# Side-chain swaps in a nanobody against a ribonuclease P protein

The ribonuclease P protein component from Actinomycetota poses a problem of mixed chemistry. The site addressed here sets a nonpolar patch among acidic loop residues, basic side chains and exposed backbone, so a binder must cover greasy surface while accommodating charges of both signs. The binder is a nanobody, numbered sequentially rather than by an antibody scheme. All structures and binding outcomes described here come from prediction, not experiment.

Target sequence: MSLIGRLHYRRDFDNLRINGKKVKRGFLSVAFNPGDDFSDGVRVAFAIGRSVGGAVVRNRVKRRLREVFHQMINKQISIPSGDYLIRVFPGAENKSFTCLTQTLEKIVEDLRKDIGSRGY

Starting nanobody: EVQLVESGGGLVQAGGSLGLSCSASGLIFNILYMGWYRQAPGKQREFVARILGDGGTKYADTVKGRFTISRDNAKNTVYLQMNSLKPEDTAVYYCSSLLWNNKRYWGQGTLVTVSS

In silico complex, binder last:
């Protein structure tokens, strides 16, 4: 099983938040920076406000979204290496695992179209 | 499945300029970015610059303001314009592509020598 890392440093988080490529679909928004140099991993951070729920609810949503990423990587779905900031909006806490997965897959496809559609 | 061919290396005096190019062929639709790395004698290969499909660029701190990466979509070619060259820029420069499936491809490299 591939490891999904965490963003530990404020500078990486701030760079992702400010300069990342952003796509939103409903209750999820993702900011993405591709990995640089020889970094081949996926690192994920979450921005989940209290409007989504209390700490238990927010932690559950976070855990479920990490599992979606794990399953996408394990199925060898094309998920580019890099840094992901997942912003979660109200409603996400009530979505099925399948809905979370489908939404995140569409976001990754949108990122691919945005970055790759310029002729590469 | 991606082939990369570099050109443009050579000998240049400090303070001078040199342009490198890298042509990509093969399954190029899946390229996330193309970029340049370099390896000086006795050192590890290091990042220089990369350009995304949408034109977004990133540079190593050591080359910012002196090097410019650009692309020609019609030719599937990426360029590195190197200005204000220093002896420390002497290295073999490698073109690289990273695909959306996380496979990385490398060119054979082109030698740049900056004499004082």
């Amino acid at each position: 099983m591939s490891l999904i890392g965490r963003l530990h440093y404020r500078r990486d988080f701030d760079n992702l938040r400010i300069n990342g490529k952003k796509v939103k679909r409903g209750f999820l928004s993702v900011a993405f920076n591709p990995g640089d140099d020889f970094s081949d991993g996926v690192r994920v951070a979450f921005a989940i406000g209290r409007s989504v729920g209390g700490a238990v609810v927010r932690n559950r949503v976070k855990r479920r979204l990490r599992e979606v990423f794990h399953q996408m990587i394990n199925k060898q779905i094309s998920i580019p290496s890099g840094d992901y900031l997942i912003r979660v909006f109200p409603g996400a806490e009530n979505k099925s695992f399948t809905c979370l997965t489908q939404t995140l897959e569409k976001i990754v496809e949108d990122l691919r179209k945005d970055i790759g559609s310029r002729g590469y | 499945e991606v082939q990369l061919v570099e050109s443009g290396g050579g000998l240049v005096q400090a303070g001078g300029s040199l342009g490198l190019s890298c042509s990509a062929s093969g399954l190029i639709f899946n390229i996330l970015y193309m970029g340049w790395y370099r390896q000086a004698p006795g050192k590890q290969r290091e990042f220089v610059a990369r350009i995304l499909g949408d034109g977004g660029t990133k540079y190593a701190d050591t080359v910012k303001g002196r090097f410019t990466i650009s692309r020609d979509n019609a030719k599937n070619t990426v360029y590195l314009q190197m200005n204000s060259l220093k002896p420390e820029d002497t290295a073999v420069y490698y073109c690289s592509s990273l695909l959306w499936n996380n496979k990385r491809y490398w060119g054979q490299g082109t030698l740049v020598t900056v004499s004082s």

At the start, the binder's Leu32, Leu52 and Trp100 cover the patch formed by the target's Pro34, Pro80, Leu111 and Ile115. Nanobody framework residues rest against target Phe38 and Tyr120. Each variant is built from and compared with the template, meaning the best design so far. All swaps are in the binder.

## Gly56Asp

Gly56, in CDR2, has no steady contact with the target. The Gly56Asp variant is predicted to bind more avidly than the starting design and becomes the template. Asp56 packs against target Lys21 and forms a salt bridge with it, although binder Asn102 loses its hydrogen bond to the target's Ile79 backbone. Lys21 already pairs with binder Asp54, and the added carboxylate probably complements its charge further.

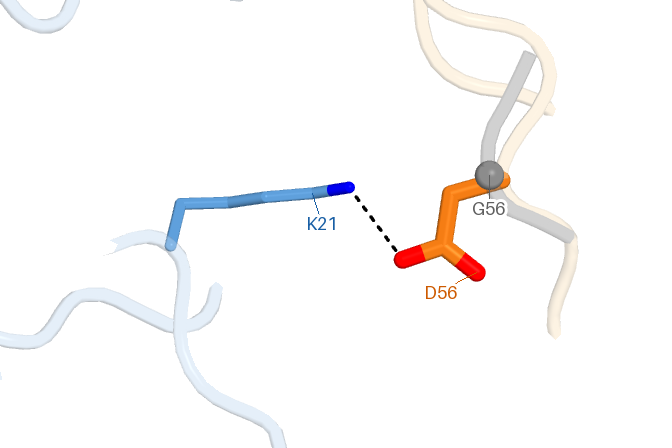
Gly56Asp beside target Lys21, with the old residue in gray, the new one in orange and the target in blue. Only one of the repeated predictions is pictured each time, with dashes for its possible hydrogen bonds; the text follows the consensus of the predictions, so the two can differ.

## Phe29Glu and Leu98Lys

Phe29, in CDR1, grazes target Tyr120, while Leu98, in CDR3, has no lasting contact. With both swaps in place, the modelled binder appears to outbind the template, and both are carried forward. Glu29 only brushes target Arg112, whereas Lys98 hydrogen-bonds to target Ser81. Binder Asn102 and Arg104 gain bonds to the backbone of target Ile79 and Asp37, respectively, and binder Leu32 leaves target Phe32. Polar residues may suit these peripheral positions, but the credit cannot be divided.

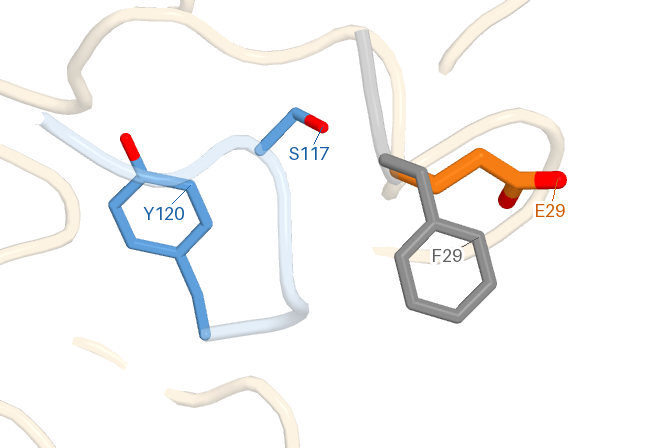
Phe29Glu, with target Ser117 and Tyr120.

## Asp54Arg

Asp54, in CDR2, forms a salt bridge with target Lys21 and meets target Ile115 through packing and a backbone hydrogen bond. In the prediction, Asp54Arg looks like a far worse binder than the template. Arg54 replaces these contacts with a hydrogen bond to the target's Asn19 backbone, and binder Tyr37 and Phe47 slide from target Asp36 to Asp37. Placing a positive charge beside Lys21 probably turns attraction into repulsion.

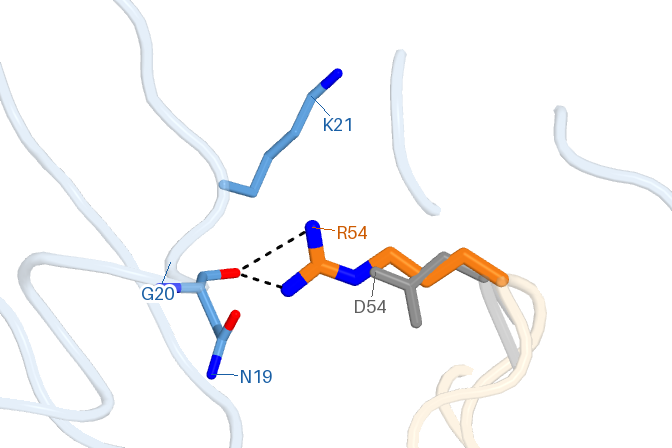
Asp54Arg, with the old binder laid onto the new pose and target Asn19, Gly20 and Lys21 drawn.

## Asn30Tyr

Asn30, in CDR1, hydrogen-bonds to target Arg112. Built from the template, Asn30Tyr is predicted to be the weaker binder. Tyr30 finds no steady partner, though framework Asn73 now touches target Gly119. The bulky ring apparently cannot reproduce the geometry with which the small amide meets the arginine.

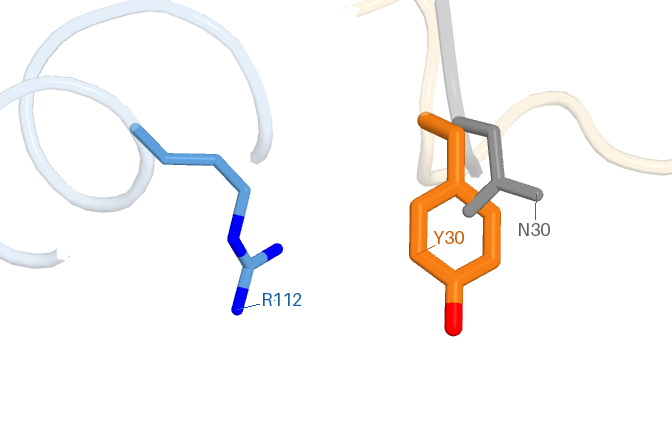
Asn30Tyr, with target Arg112.

## Leu52Met and Arg104Lys

Leu52, in CDR2, lies against target Pro34 and Ile115, and Arg104, in CDR3, hydrogen-bonds to the target's Asp37 backbone. The double variant is expected to bind less avidly than the template. Both new residues retain those contacts, and Lys104 also packs on Asp37. Elsewhere, binder Tyr37 and Phe47 let go of target Asp36, and binder Asp54 loses its backbone bond to Ile115. These conservative swaps may disturb the surrounding fit, but the contacts do not reveal which is responsible.

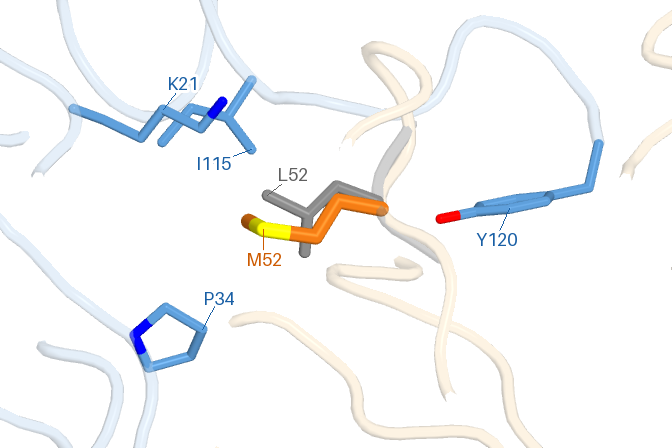
Leu52Met, with target Lys21, Pro34, Ile115 and Tyr120.

## Tyr33Leu and Gly53Glu

Tyr33, in CDR1, packs against target Pro34 and Gly35 and hydrogen-bonds to the Gly35 backbone. Gly53, in CDR2, lightly touches target Ile115 and Tyr120. With these swaps, the binder is predicted to fall far short of the template. No reliable binding orientation emerges, so new contacts cannot be assigned. Leucine lacks tyrosine's ring and hydroxyl, and glutamate adds bulk and charge where there was no side chain; either could be costly.

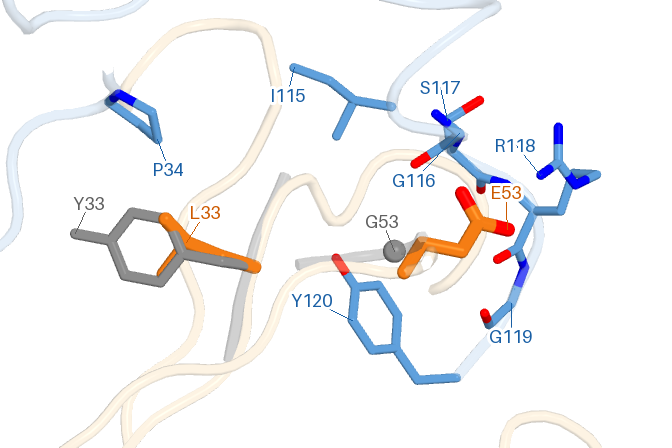
Tyr33Leu and Gly53Glu laid onto the earlier design's pose, with target Pro34 and the stretch from Ile115 to Tyr120.

## Tyr33Asp and Ile51Leu

This pair replaces Tyr33, the partner of target Pro34 and Gly35, along with Ile51, a CDR2 residue that skims target Tyr120. As modelled, the variant looks like a much poorer binder than the template. Asp33 only grazes Tyr120, while Leu51 packs against that residue and bonds to it through the backbone. Binder Tyr37, Phe47 and Arg104 lose contacts with target Asp36 and Asp37. An aspartate plausibly suits this acidic loop poorly, although the swaps are not separated.

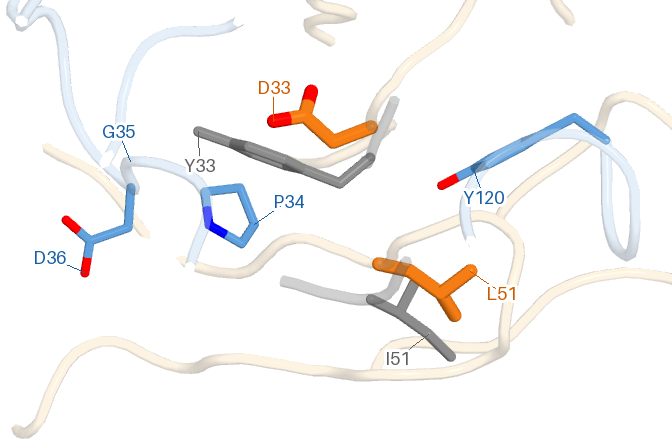
Tyr33Asp and Ile51Leu, with target Pro34, Gly35, Asp36 and Tyr120.

## Tyr33Thr

Here the tyrosine that holds target Pro34 and Gly35 is changed alone. Against the template, Tyr33Thr is computed to be the weaker binder. Thr33 scarcely reaches Pro34 and makes no bond to Gly35. A hydroxyl alone is apparently insufficient: threonine, leucine and aspartate all lack the reach and flat ring that let tyrosine lie against a proline.

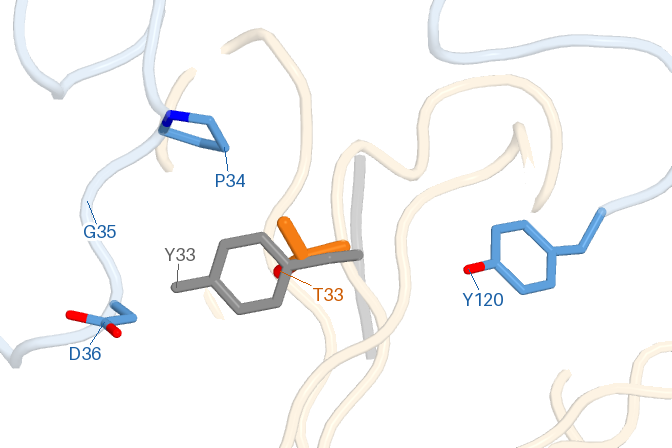
Tyr33Thr, with target Pro34, Gly35, Asp36 and Tyr120.

## Ile51Phe and Asn102Ser

Ile51 has only a glancing contact with target Tyr120. Asn102, in CDR3, packs against target Pro80 and Ser81 and hydrogen-bonds to the Ile79 backbone and to both backbone and side chain of Ser81. The variant is predicted to bind less avidly than the template. Phe51 has no steady contact, and Ser102 keeps only the Ser81 backbone bond. Losing an amide that both donates and accepts hydrogen bonds is a plausible cause, but Phe51 may contribute.

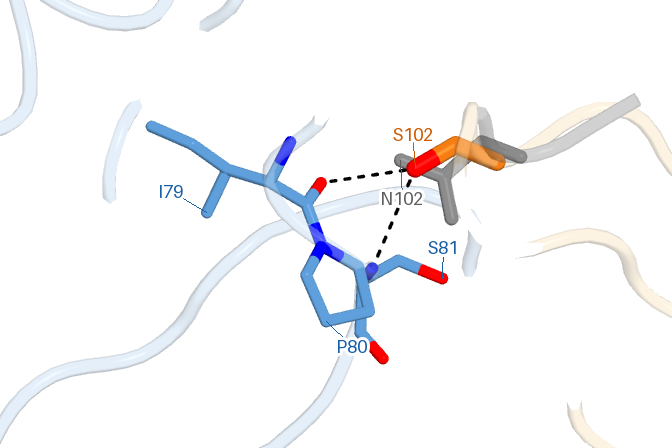
Asn102Ser, with target Ile79, Pro80 and Ser81.

## Gly53Ser

Gly53 sits at the edge of contact with target Ile115 and Tyr120. With Gly53Ser in place, the modelled binder appears to underperform the template. Ser53 makes a backbone hydrogen bond with target Gly119, and binder Asp54 meets target Arg118, but binder Leu52 comes off Ile115. Even a small side chain seems to reposition CDR2 at the expense of nonpolar packing.

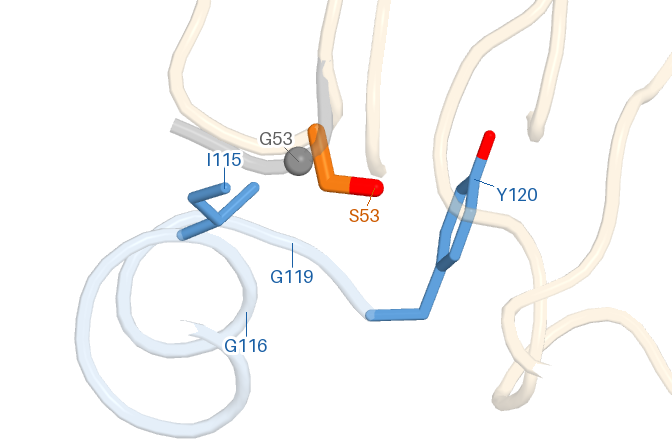
Gly53Ser, with target Ile115, Gly116, Gly119 and Tyr120.

## Asp54Tyr

This swap replaces the aspartate that links target Lys21 and Ile115. Asp54Tyr looks like a far worse binder than the template in the prediction. Tyr54 still packs on Ile115, but the salt bridge and backbone bond disappear. Binder Asn30, Leu52 and Asp56 also lose contacts with target Arg112, Ile115 and Lys21, respectively. Since neutral tyrosine and cationic arginine both fare badly, the position probably needs a compact acid rather than merely the absence of positive charge.

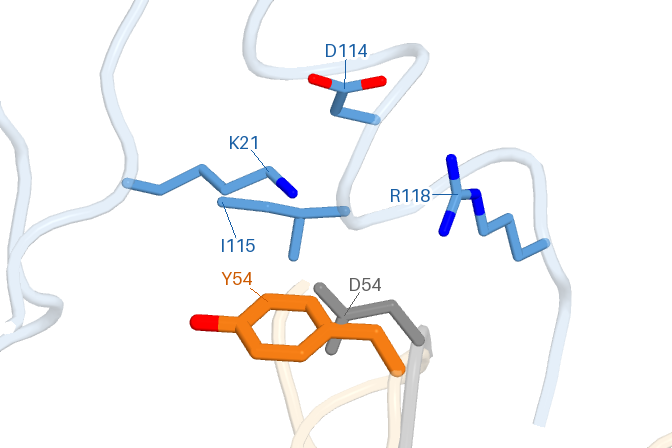
Asp54Tyr, with target Lys21, Asp114, Ile115 and Arg118.

## Arg104Gln

Arg104 donates a hydrogen bond to the target's Asp37 backbone. Derived from the template, Arg104Gln is expected to be the weaker binder. Gln104 just brushes target Asp37 and Phe38. Binder Lys98 gains a bond to the target's Ser39 backbone, but binder Phe47 and Lys58 stop packing on target Asp36. A long cationic side chain probably suits this acidic loop. The earlier lysine variant, though confounded by Leu52Met, hints that charge alone may not suffice.

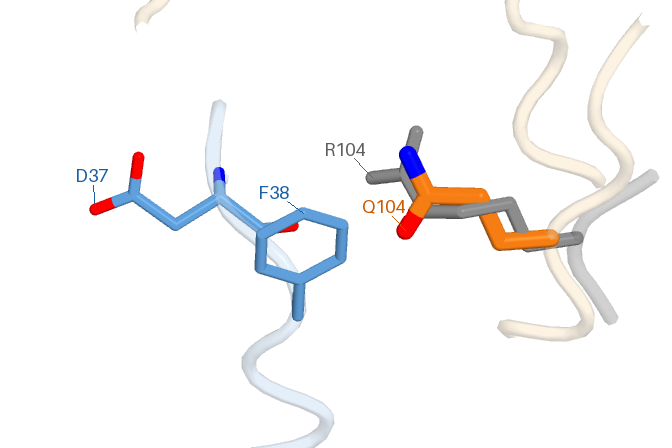
Arg104Gln, with target Asp37 and Phe38.

## Gly53Ile

This swap puts a branched side chain on the glycine that skirts target Ile115 and Tyr120. Gly53Ile is predicted to bind far less avidly than the template. Ile53 makes only faint contact with target Ile115 and Gly119, while Ile115 loses its packing with binder Leu52 and its backbone bond with binder Asp54. Together with the milder loss for serine and the result for the glutamate-containing pair, this suggests that the turn needs glycine's small size or backbone freedom.

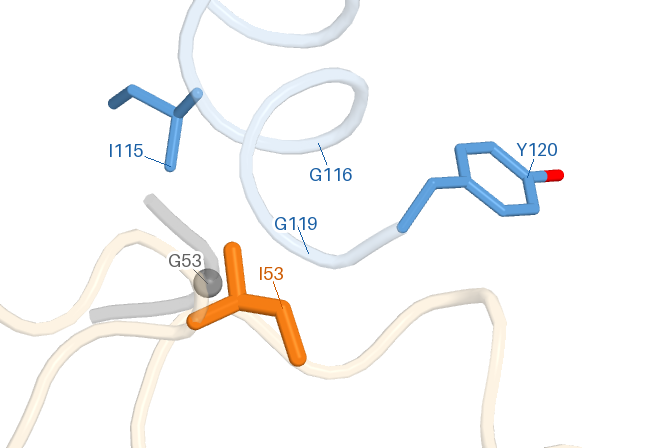
Gly53Ile, with target Ile115, Gly116, Gly119 and Tyr120.

## Trp100Glu

Trp100, in CDR3, lies across target Pro80, Leu111, Arg112 and Ile115. With Trp100Glu in place, the binder is predicted to underperform the template, and its pose shifts. Glu100 forms a salt bridge with target Arg118, bonds through its backbone to target Ser78 and still touches Arg112. However, it leaves Pro80, Leu111 and Ile115, and binder Asn30 loses its bond to Arg112. The new charge pair apparently cannot replace a broad ring buried against nonpolar surface.

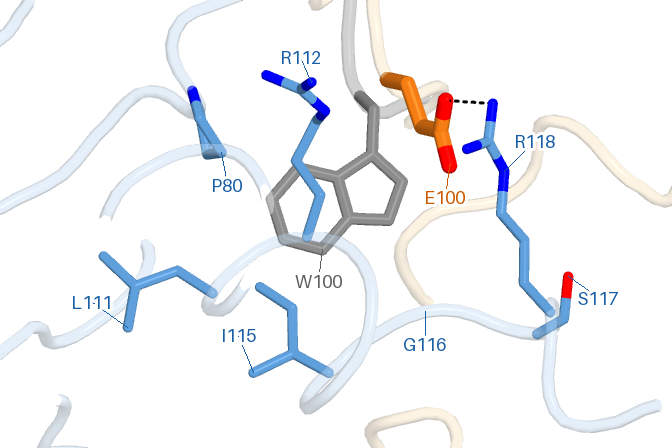
Trp100Glu, with target Pro80, Leu111, Arg112 and Ile115 through Arg118.

## Lys98Val and Asn102Gln

Lys98 hydrogen-bonds to target Ser81, and Asn102 engages the target from Ile79 to Ser81. As computed, this variant looks like a much worse binder than the template, and it settles into no dependable pose. Valine cannot make the lysine's hydrogen bond, and glutamine carries its amide farther out than asparagine. Disturbing both partners of Ser81 may release CDR3, though neither swap is tested alone.

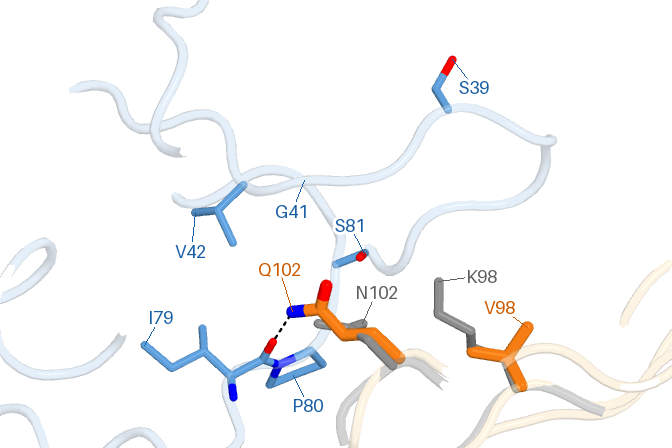
Asn102Gln and Lys98Val, with target Ser39, Gly41, Val42, Ile79, Pro80 and Ser81.

## Ile28Arg

Ile28, in CDR1, makes marginal contact with target Tyr120. Built from the template, Ile28Arg is predicted to be the stronger binder and is carried forward. Arg28 itself has no steady target contact. Instead, binder Leu27 and Ile31 gain backbone hydrogen bonds with target Tyr120 and Ser117, respectively, and binder Asn30 packs on Arg112, while binder Asp54 loses its backbone bond to Ile115. The benefit seems indirect, perhaps because CDR1 settles differently against the target's tail.

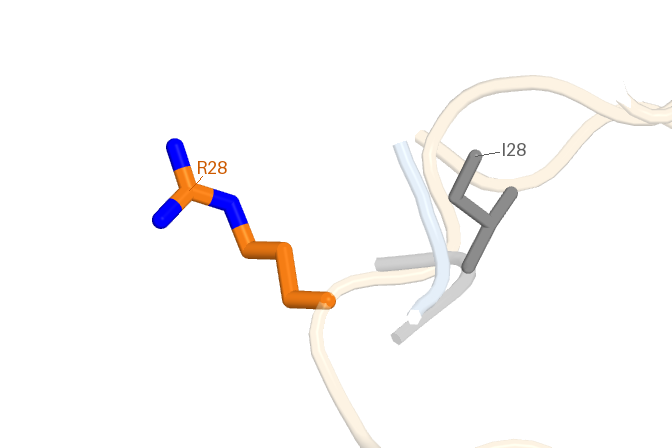
Ile28Arg, with the old binder laid onto the new pose and no target residue close enough to draw.

## The resulting design

The best design combines Ile28Arg, Phe29Glu, Gly56Asp and Leu98Lys. It is predicted to bind far better than the starting nanobody, with moderate confidence in the modelled interface.

Final sequence: EVQLVESGGGLVQAGGSLGLSCSASGLRENILYMGWYRQAPGKQREFVARILGDGDTKYADTVKGRFTISRDNAKNTVYLQMNSLKPEDTAVYYCSSKLWNNKRYWGQGTLVTVSS

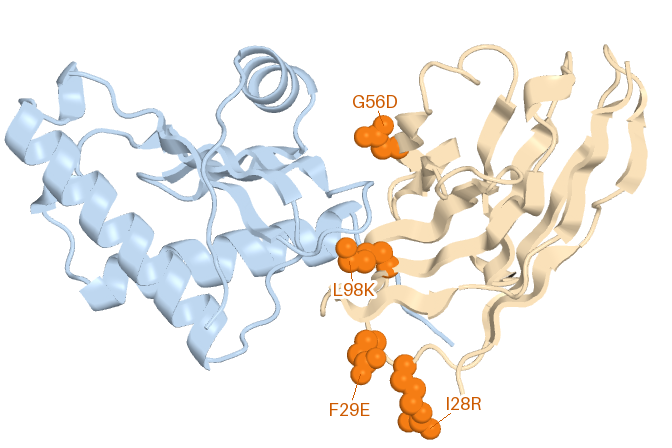
The final complex, with the target in pale blue, the binder in pale orange and side chains that differ from the start as orange spheres.

## What this target wants from a binder

The predictions favor a nonpolar center, with binder Trp100 across target Pro80, Leu111 and Ile115, and binder Tyr33 against target Pro34 and Gly35. Binder Leu32 and Leu52 complete this packing, and framework Tyr37, Arg45 and Trp106 meet target Phe38, although none of these is varied alone.

Around the center, the predictions favor matched charges and hydrogen bonds. Aspartates at binder positions 54 and 56 suit target Lys21, binder Asn30 suits Arg112, and binder Arg104 suits the acidic loop at Asp37. On evidence from paired swaps only, Asn102 and Lys98 are preferred beside target Ser81, with Lys98 also forming a salt bridge to target Asp40 in the final model. Charged residues at binder positions 28 and 29 are accommodated without firm contacts of their own.

The models disfavor a side chain at binder position 53, bulky or basic replacements for Asp54, a tyrosine at 30, and loss of the rings at 33 and 100. A new polar contact is not expected to help if it costs the packing around target Pro34 and Ile115.